# Mutating a helical minibinder against RutR

The target is the HTH-type transcriptional regulator RutR from Corynebacterium.

Target sequence: MRPNKKEQILRTAVQMIGAHGLEALTFESLAEASGFSKSGLIYHFPSRHELLLSIHRHLAQEWEEDLISFAGGPAAEMNQATRLRASVLSMSQTATRADLLVALDAPSHPDFRAVWATVNQRWMPSPMQINDDPTRRAAYLVQLMADGLWVHDHIHEDPLTPEQRGALAEAILAMIPEG

Starting binder sequence: HLSEAEKSEMYRQIRQMVRRVLEMSDEEAKAEVYSLLRQMATAIYLGDGERYDELKARAQAIIDQGARDDAAARQ

Co-folded model of the target and the binder:
Amino acid sequence: MRPNKKEQILRTAVQMIGAHGLEALTFESLAEASGFSKSGLIYHFPSRHELLLSIHRHLAQEWEEDLISFAGGPAAEMNQATRLRASVLSMSQTATRADLLVALDAPSHPDFRAVWATVNQRWMPSPMQINDDPTRRAAYLVQLMADGLWVHDHIHEDPLTPEQRGALAEAILAMIPEG
Amino acid sequence: HLSEAEKSEMYRQIRQMVRRVLEMSDEEAKAEVYSLLRQMATAIYLGDGERYDELKARAQAIIDQGARDDAAARQ
């Protein structure tokens, strides 16, 4: 089956975000990097908003595909502990700069938030009732620790060594409630 | 021992396989591929490239057979 032209353009855009930041992404710069004409890009993405929305969708889909692989199947077929384990394992690696910048952009528009909410609702523990339910609180704490592991090397001067990262990931996994 | 570039390519391969398995109609074959994909993802996490390659070959064979079977069923 032939590669999707739209997907090829989106992969180039993600690489550019990682290399130069979100604000460097324009139809002109994307045309130069992708080899598509500016009019060809506008045919696929009629506005910067639609381009950004498509980037959010692309990365959210890739993240869910990673979660499916770590869990051994779709979220609906998994229990909560298995979904949470998949989340920890997927986030045990350092975020790419592109993933981090796009994640920070998600709150800027309700359309972007909605894309990520769809995946989060299937996979992540809810913050609902964490004041009253110790099992829900423990699950949510595990997710917060995974988030921290994922962003750590971007906000601290000294990156974790592979040995430190592995030990922390295993410790976090051991805290998953098995209820 | 896996470099960051090697891991990135392996996750890209896994994502392509997930897209393929989601389209499969044979539920027993799908379950087998999902189990192999989980073992592949774990092999990346553990840095075991040889194990990853072995699992990938098995998963790809099942996916390819599923696609042929689905195409034949449409005839």

All structures and outcomes here come from computing and comparing predictions, not from measurement.

## The binder's first two helices

Round 1 makes Y11W+Q16Y+V18H, and the variant is far less likely to bind, by the model. In the parent sequence, binder Tyr11 lies against target Phe70 and hydrogen-bonds to Gln93, while binder Val18 rests on target Glu65 and Ile68. Binder Gln16 has no regular partner. The variant cannot be placed reliably, perhaps because larger rings fit poorly at 11 and 18.

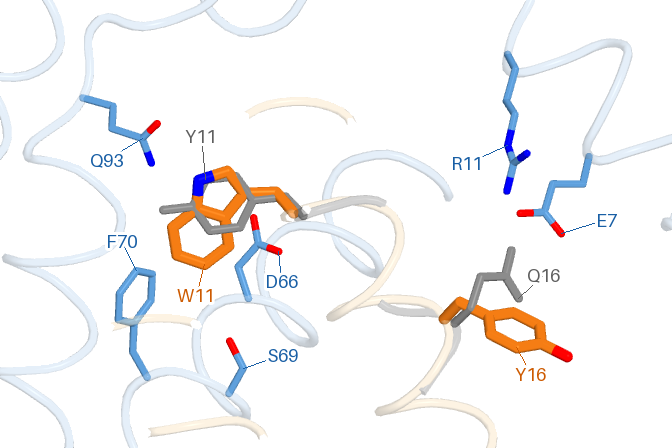
Y11W+Q16Y overlaid on the parent pose near target Phe70 and Gln93, with old side chains gray, new ones orange and target residues blue. Each close-up shows one of several predicted models, with close polar atoms joined by dashes; the text goes by what most predictions agree on, which may be fewer bonds.

In round 2, R12Q+R15F+Y34S+Y45D is predicted to destabilize the complex greatly, leaving no dependable pose. Phenylalanine cannot replace binder Arg15's salt bridges to target Glu62 and Asp66, and serine probably cannot cover target Ile68 and the Gly72 to Pro74 loop as binder Tyr34 does.

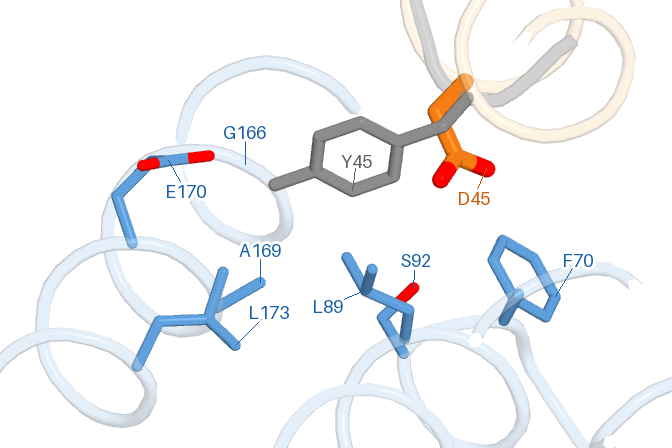
Y45D on the parent pose, near target Leu89, Ala169 and Glu170.

Round 3, R19M+Y34I+A41Y, makes binding much less likely, by the model. Binder Arg19 normally pairs with target Glu7 and Glu65, and the small binder Ala41 sits against target Ser69 and Phe70. Lost charge and crowding are plausible causes, though the new geometry is uncertain.

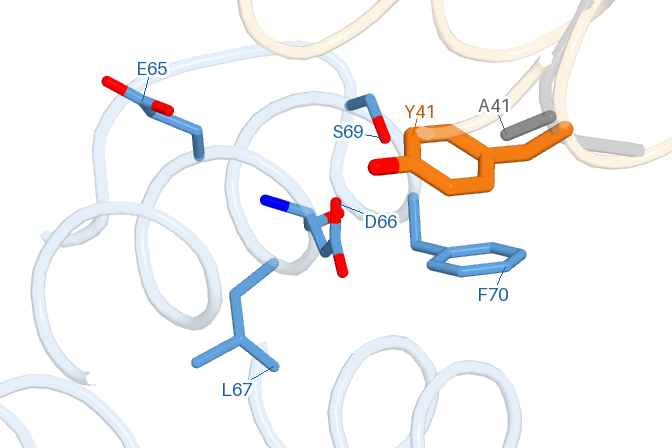
A41Y on the parent pose, beside target Ser69 and Phe70.

For Y11E+R19M+R38W, round 4 predicts severe destabilization and no clear docking. The binder gives up both the Tyr11 ring and the Arg19 charge. Its Arg38, which lies on target Gly72 and makes a backbone hydrogen bond to Ser69, becomes a tryptophan that may be too bulky there.

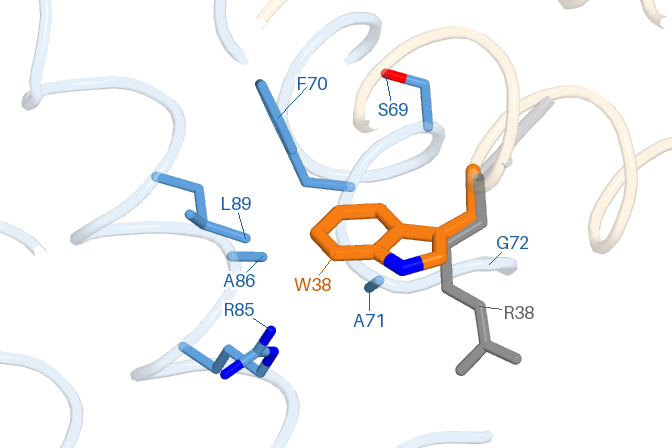
R38W on the parent pose, near target Ser69 and Gly72.

Round 5 tries R12Q+V18L+R19Y+R38Y, which is far less likely to bind, by the model. Removing binder Arg12 should ease repulsion from target Arg11, but the binder's Arg19 salt bridges go too. Any relief appears to be outweighed, and the pose is unresolved.

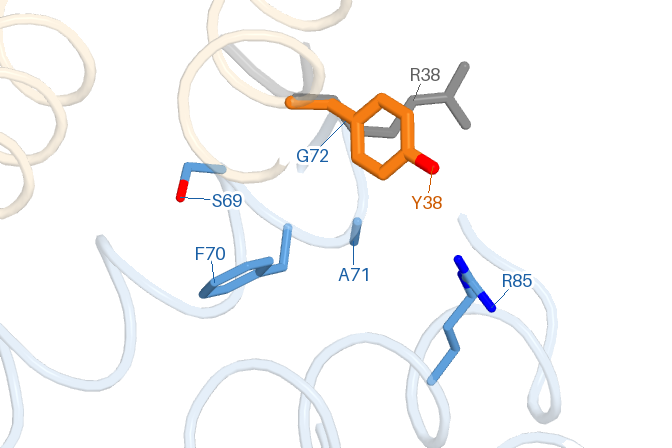
R38Y on the parent pose, near target Ser69, Phe70 and Gly72.

## Helix 2 and the surface around target Leu89

Round 6, R12Y+V18T+L22E+Y45F, is predicted to destabilize the complex, though less severely. Binder Tyr45 touches target Leu89 and Ala169 and hydrogen-bonds to Glu170. Phenylalanine lacks its hydroxyl, and binder Thr18 would bring a polar group toward target Ile68. Without a trustworthy pose, neither can be singled out.

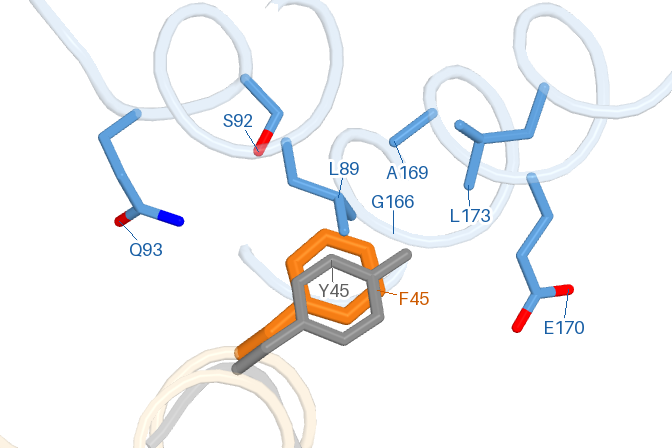
Y45F with target Leu89, Ala169 and Glu170.

With L22M+T42E+Y45V in round 7, the design is far more likely to bind, by the model, and becomes the parent sequence. Binder Glu42 forms a salt bridge to target Arg85, where threonine had no regular contact. Binder Val45 trades the tyrosine's contacts for target Phe70, binder Ala41 loses its contact with target Ser69, and binder Met22 stays unengaged. A compact hydrophobic residue at 45 and the new charge pair may both help, but their effects are not separated.

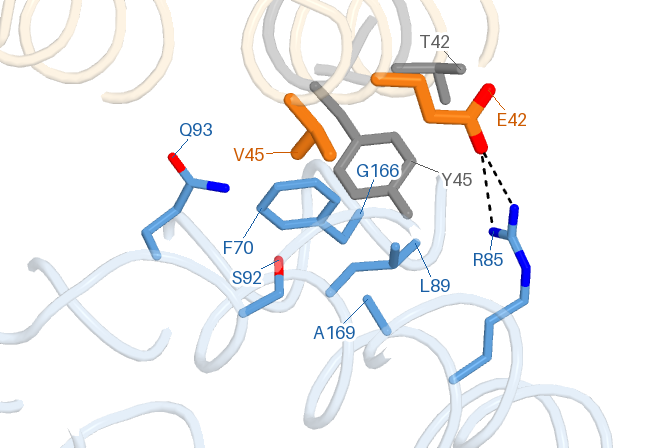
Y45V+T42E with target Phe70, Arg85 and Leu89.

## Around target Ile68, and the binder's third helix

Round 8 introduces Y11F+V18L+Y34F+A41Y and is predicted to destabilize the complex strongly. Binder Val18 and Tyr34 share target Ile68, while binder Tyr11 and Ala41 share target Phe70, so both clusters change together. The large tyrosine at 41 is a natural suspect, but there is no reliable pose to confirm it.

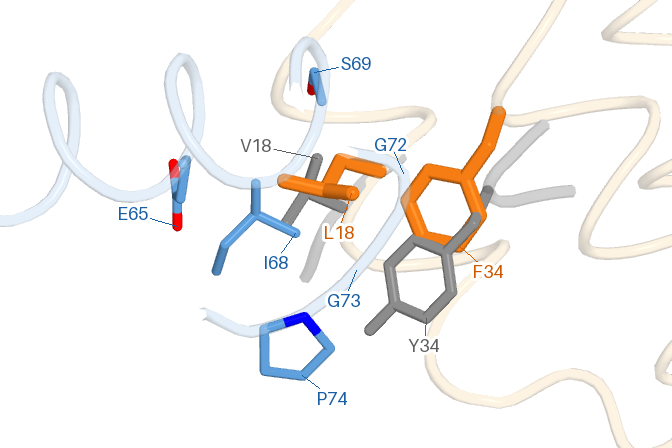
Y34F+V18L with target Glu65, Ile68 and Pro74.

In round 9, D69E alone is predicted to stabilize the complex and is carried forward. Neither side chain at this helix 3 position holds a target contact, so the interface does not explain the gain. Glutamate's greater preference for helices might.

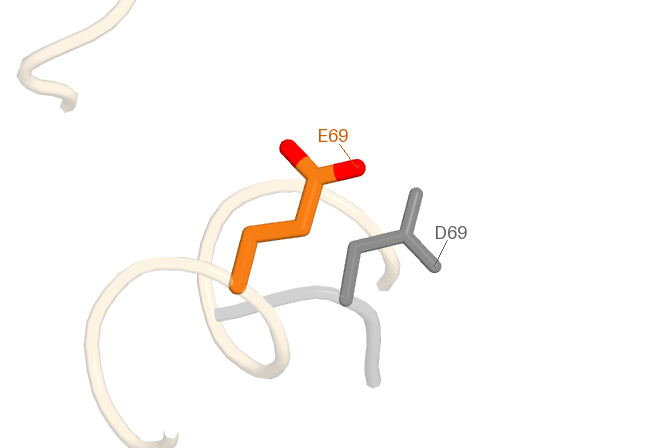
D69E, with no target residue near enough to draw.

Binding becomes much less likely, by the model, with round 10's I14F+Y34R+R38H. Binder Ile14 only grazes target Ser69, whereas binder Tyr34 and Arg38 both lie against the target loop at Gly72. The variant has no settled placement, possibly because that glycine-rich surface suits a flat ring at 34 and a flexible chain at 38.

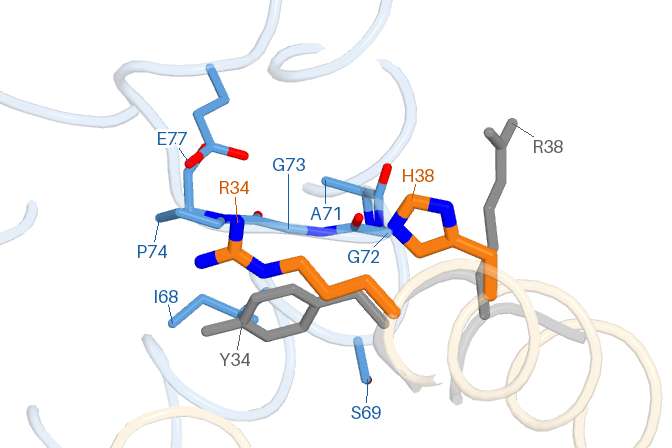
Y34R+R38H on the parent pose, by target Ile68, Gly72 and Pro74.

## The target's acidic patch and its hydrophobic neighbors

Round 11, I14L+R15H+E42K+V45F, brings a large predicted destabilization and an uncertain pose. Histidine is shorter and mostly neutral, a poor substitute for binder Arg15 between target Glu62 and Asp66. Binder Glu42 no longer holds a steady contact in this parent sequence, although lysine there could repel target Arg85.

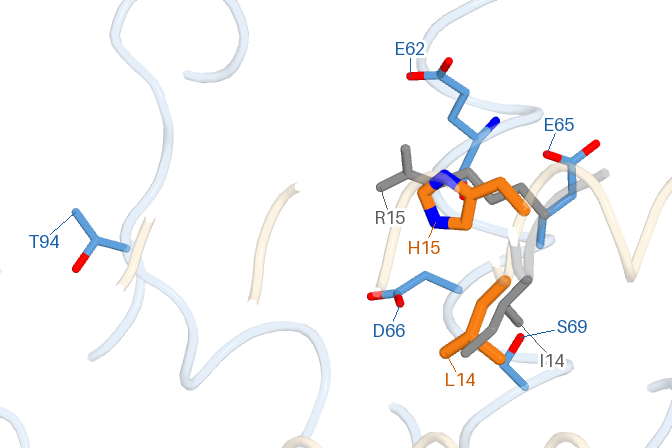
R15H+I14L with target Glu62, Asp66 and Ser69.

Round 12 makes the single mutation R19Y, and the design is far less likely to bind, by the model. Binder Arg19 lies along target Glu65 and forms salt bridges with it and Glu7. Replacing it is enough to lose a well-defined pose, suggesting that a neutral ring cannot stand in for a long, positive side chain here.

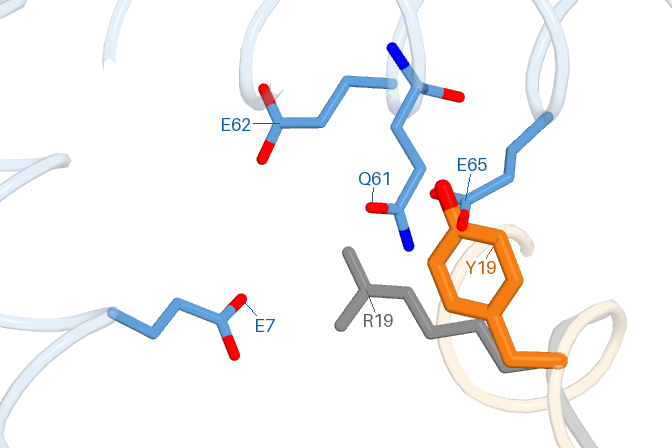
R19Y on the parent pose, near target Glu7 and Glu65.

D26N+A31P+V45I+L46A, in round 13, is predicted to stabilize the complex, and all four mutations join the parent sequence. Binder Val45 by now rests on target Gln93, and isoleucine keeps that contact while also reaching Leu89. Elsewhere, binder Arg15 gains packing against target Asp66, though binder Arg19 approaches the like-charged target Arg11. The other mutated positions have no lasting target contacts, so added hydrophobic packing at 45 is the simplest reading, but effects on the fold remain possible.

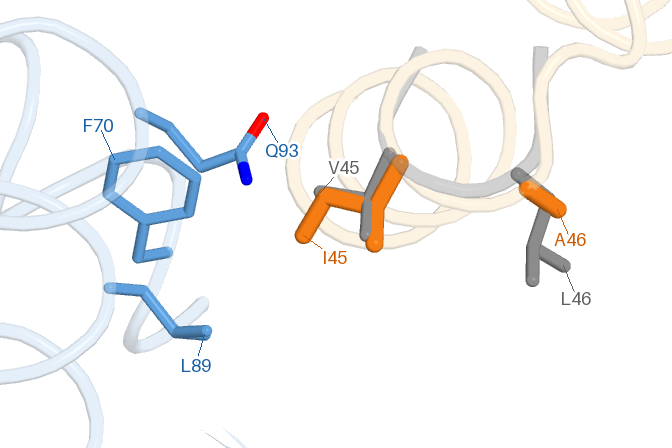
V45I+L46A with target Phe70, Leu89 and Gln93.

Round 14's R15L+L37R+R38K+E42D is much less likely to bind, by the model, and docks ambiguously. Leucine cannot make binder Arg15's salt bridges. Lysine may also reproduce binder Arg38's fit against target Phe70 and Gly72 poorly, while binder Leu37 and Glu42 have only glancing contacts to lose.

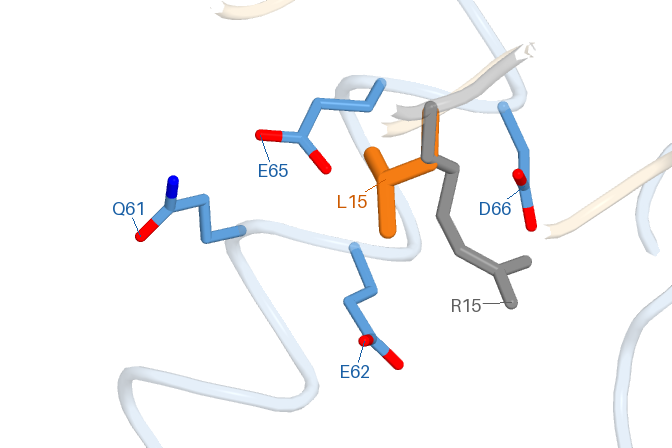
R15L on the parent pose, facing target Glu62, Glu65 and Asp66.

In round 15, V18F+R19I+I45V is predicted to destabilize the complex sharply. Binder Arg19 now pairs with target Glu7, Glu62 and Glu65, which isoleucine cannot do, and binder Phe18 may crowd target Ile68. No firm pose emerges, but valine is tolerated at 45 in earlier rounds, making the other two mutations likelier causes.

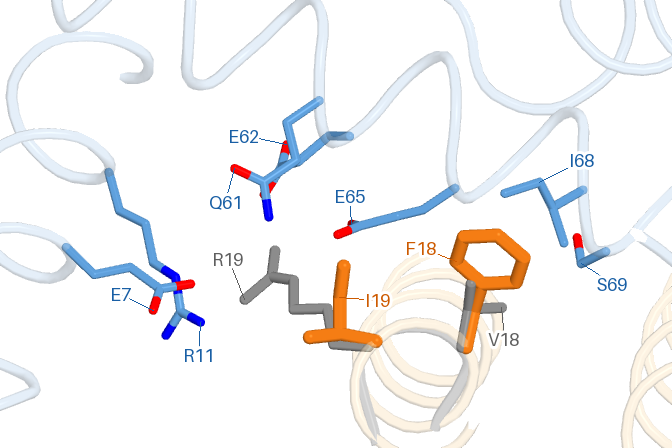
R19I+V18F on the parent pose, near target Glu7, Glu65 and Ile68.

Round 16 combines Y11L+L37V+A41P+E42F, leaving the design far less likely to bind, by the model. Binder Leu11 loses all of the tyrosine's contacts with target Phe70, Gln93 and Thr94, including the hydrogen bond. Binder Ile45 also leaves target Gln93, and binder Arg19 loses target Glu62. New packing, including binder Phe42 on target Leu89 and binder Val37 on target Ser69, apparently fails to compensate.

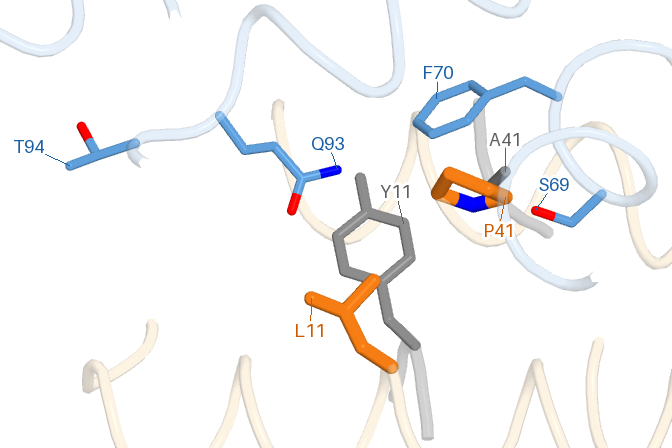
Y11L+A41P with target Phe70, Gln93 and Thr94.

Round 17, R15L+R19E+R38D+A41L, is predicted to destabilize the complex heavily. Three interface arginines disappear from the binder, and its Glu19 would face the target glutamates that arginine paired with. Repulsion is a reasonable inference, although the variant has no reliable pose.

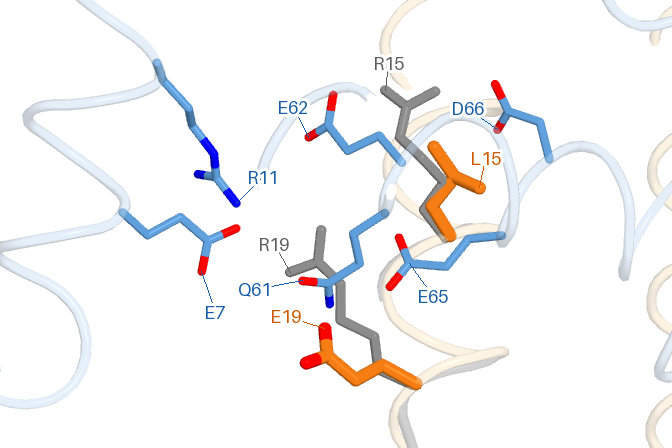
R15L+R19E on the parent pose, near target Glu7, Glu62, Glu65 and Asp66.

## The whole interface

The best design comes from round 13 and carries L22M+D26N+A31P+T42E+Y45I+L46A+D69E. It is far more likely to bind than the start, by the model, and its interface is predicted with confidence.

Final binder sequence: HLSEAEKSEMYRQIRQMVRRVMEMSNEEAKPEVYSLLRQMAEAIIAGDGERYDELKARAQAIIDQGAREDAAARQ

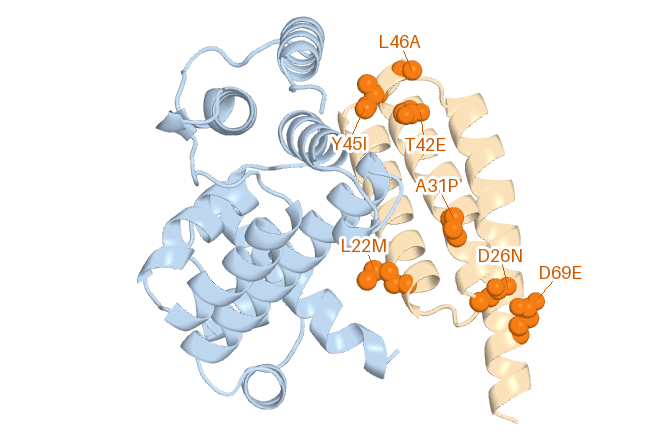
The final complex, with the target pale blue, the binder pale orange and side chains that differ from the start as orange spheres.

The predictions favor a binder whose first helix offers Arg15 and Arg19 to the target's acidic Glu7, Glu62, Glu65 and Asp66. Around them, they favor binder Tyr11 against target Phe70 and Gln93, a compact binder Val18 on target Ile68, and the binder's Tyr34 ring and long Arg38 against the target's Gly72 loop. Further along helix 2, they favor a small alanine at 41 facing target Phe70 and a branched aliphatic residue at 45, with isoleucine reaching target Leu89. Glutamate at binder position 42 is compatible, but its salt bridge does not persist.

The changes to avoid, by these predictions, are removing the positive charge at binder positions 15 or 19, replacing the tyrosines at 11 or 34, and adding bulk at 18 or 41. Of these positions, only 19 is tested alone, so the rest are inferences from combined mutations.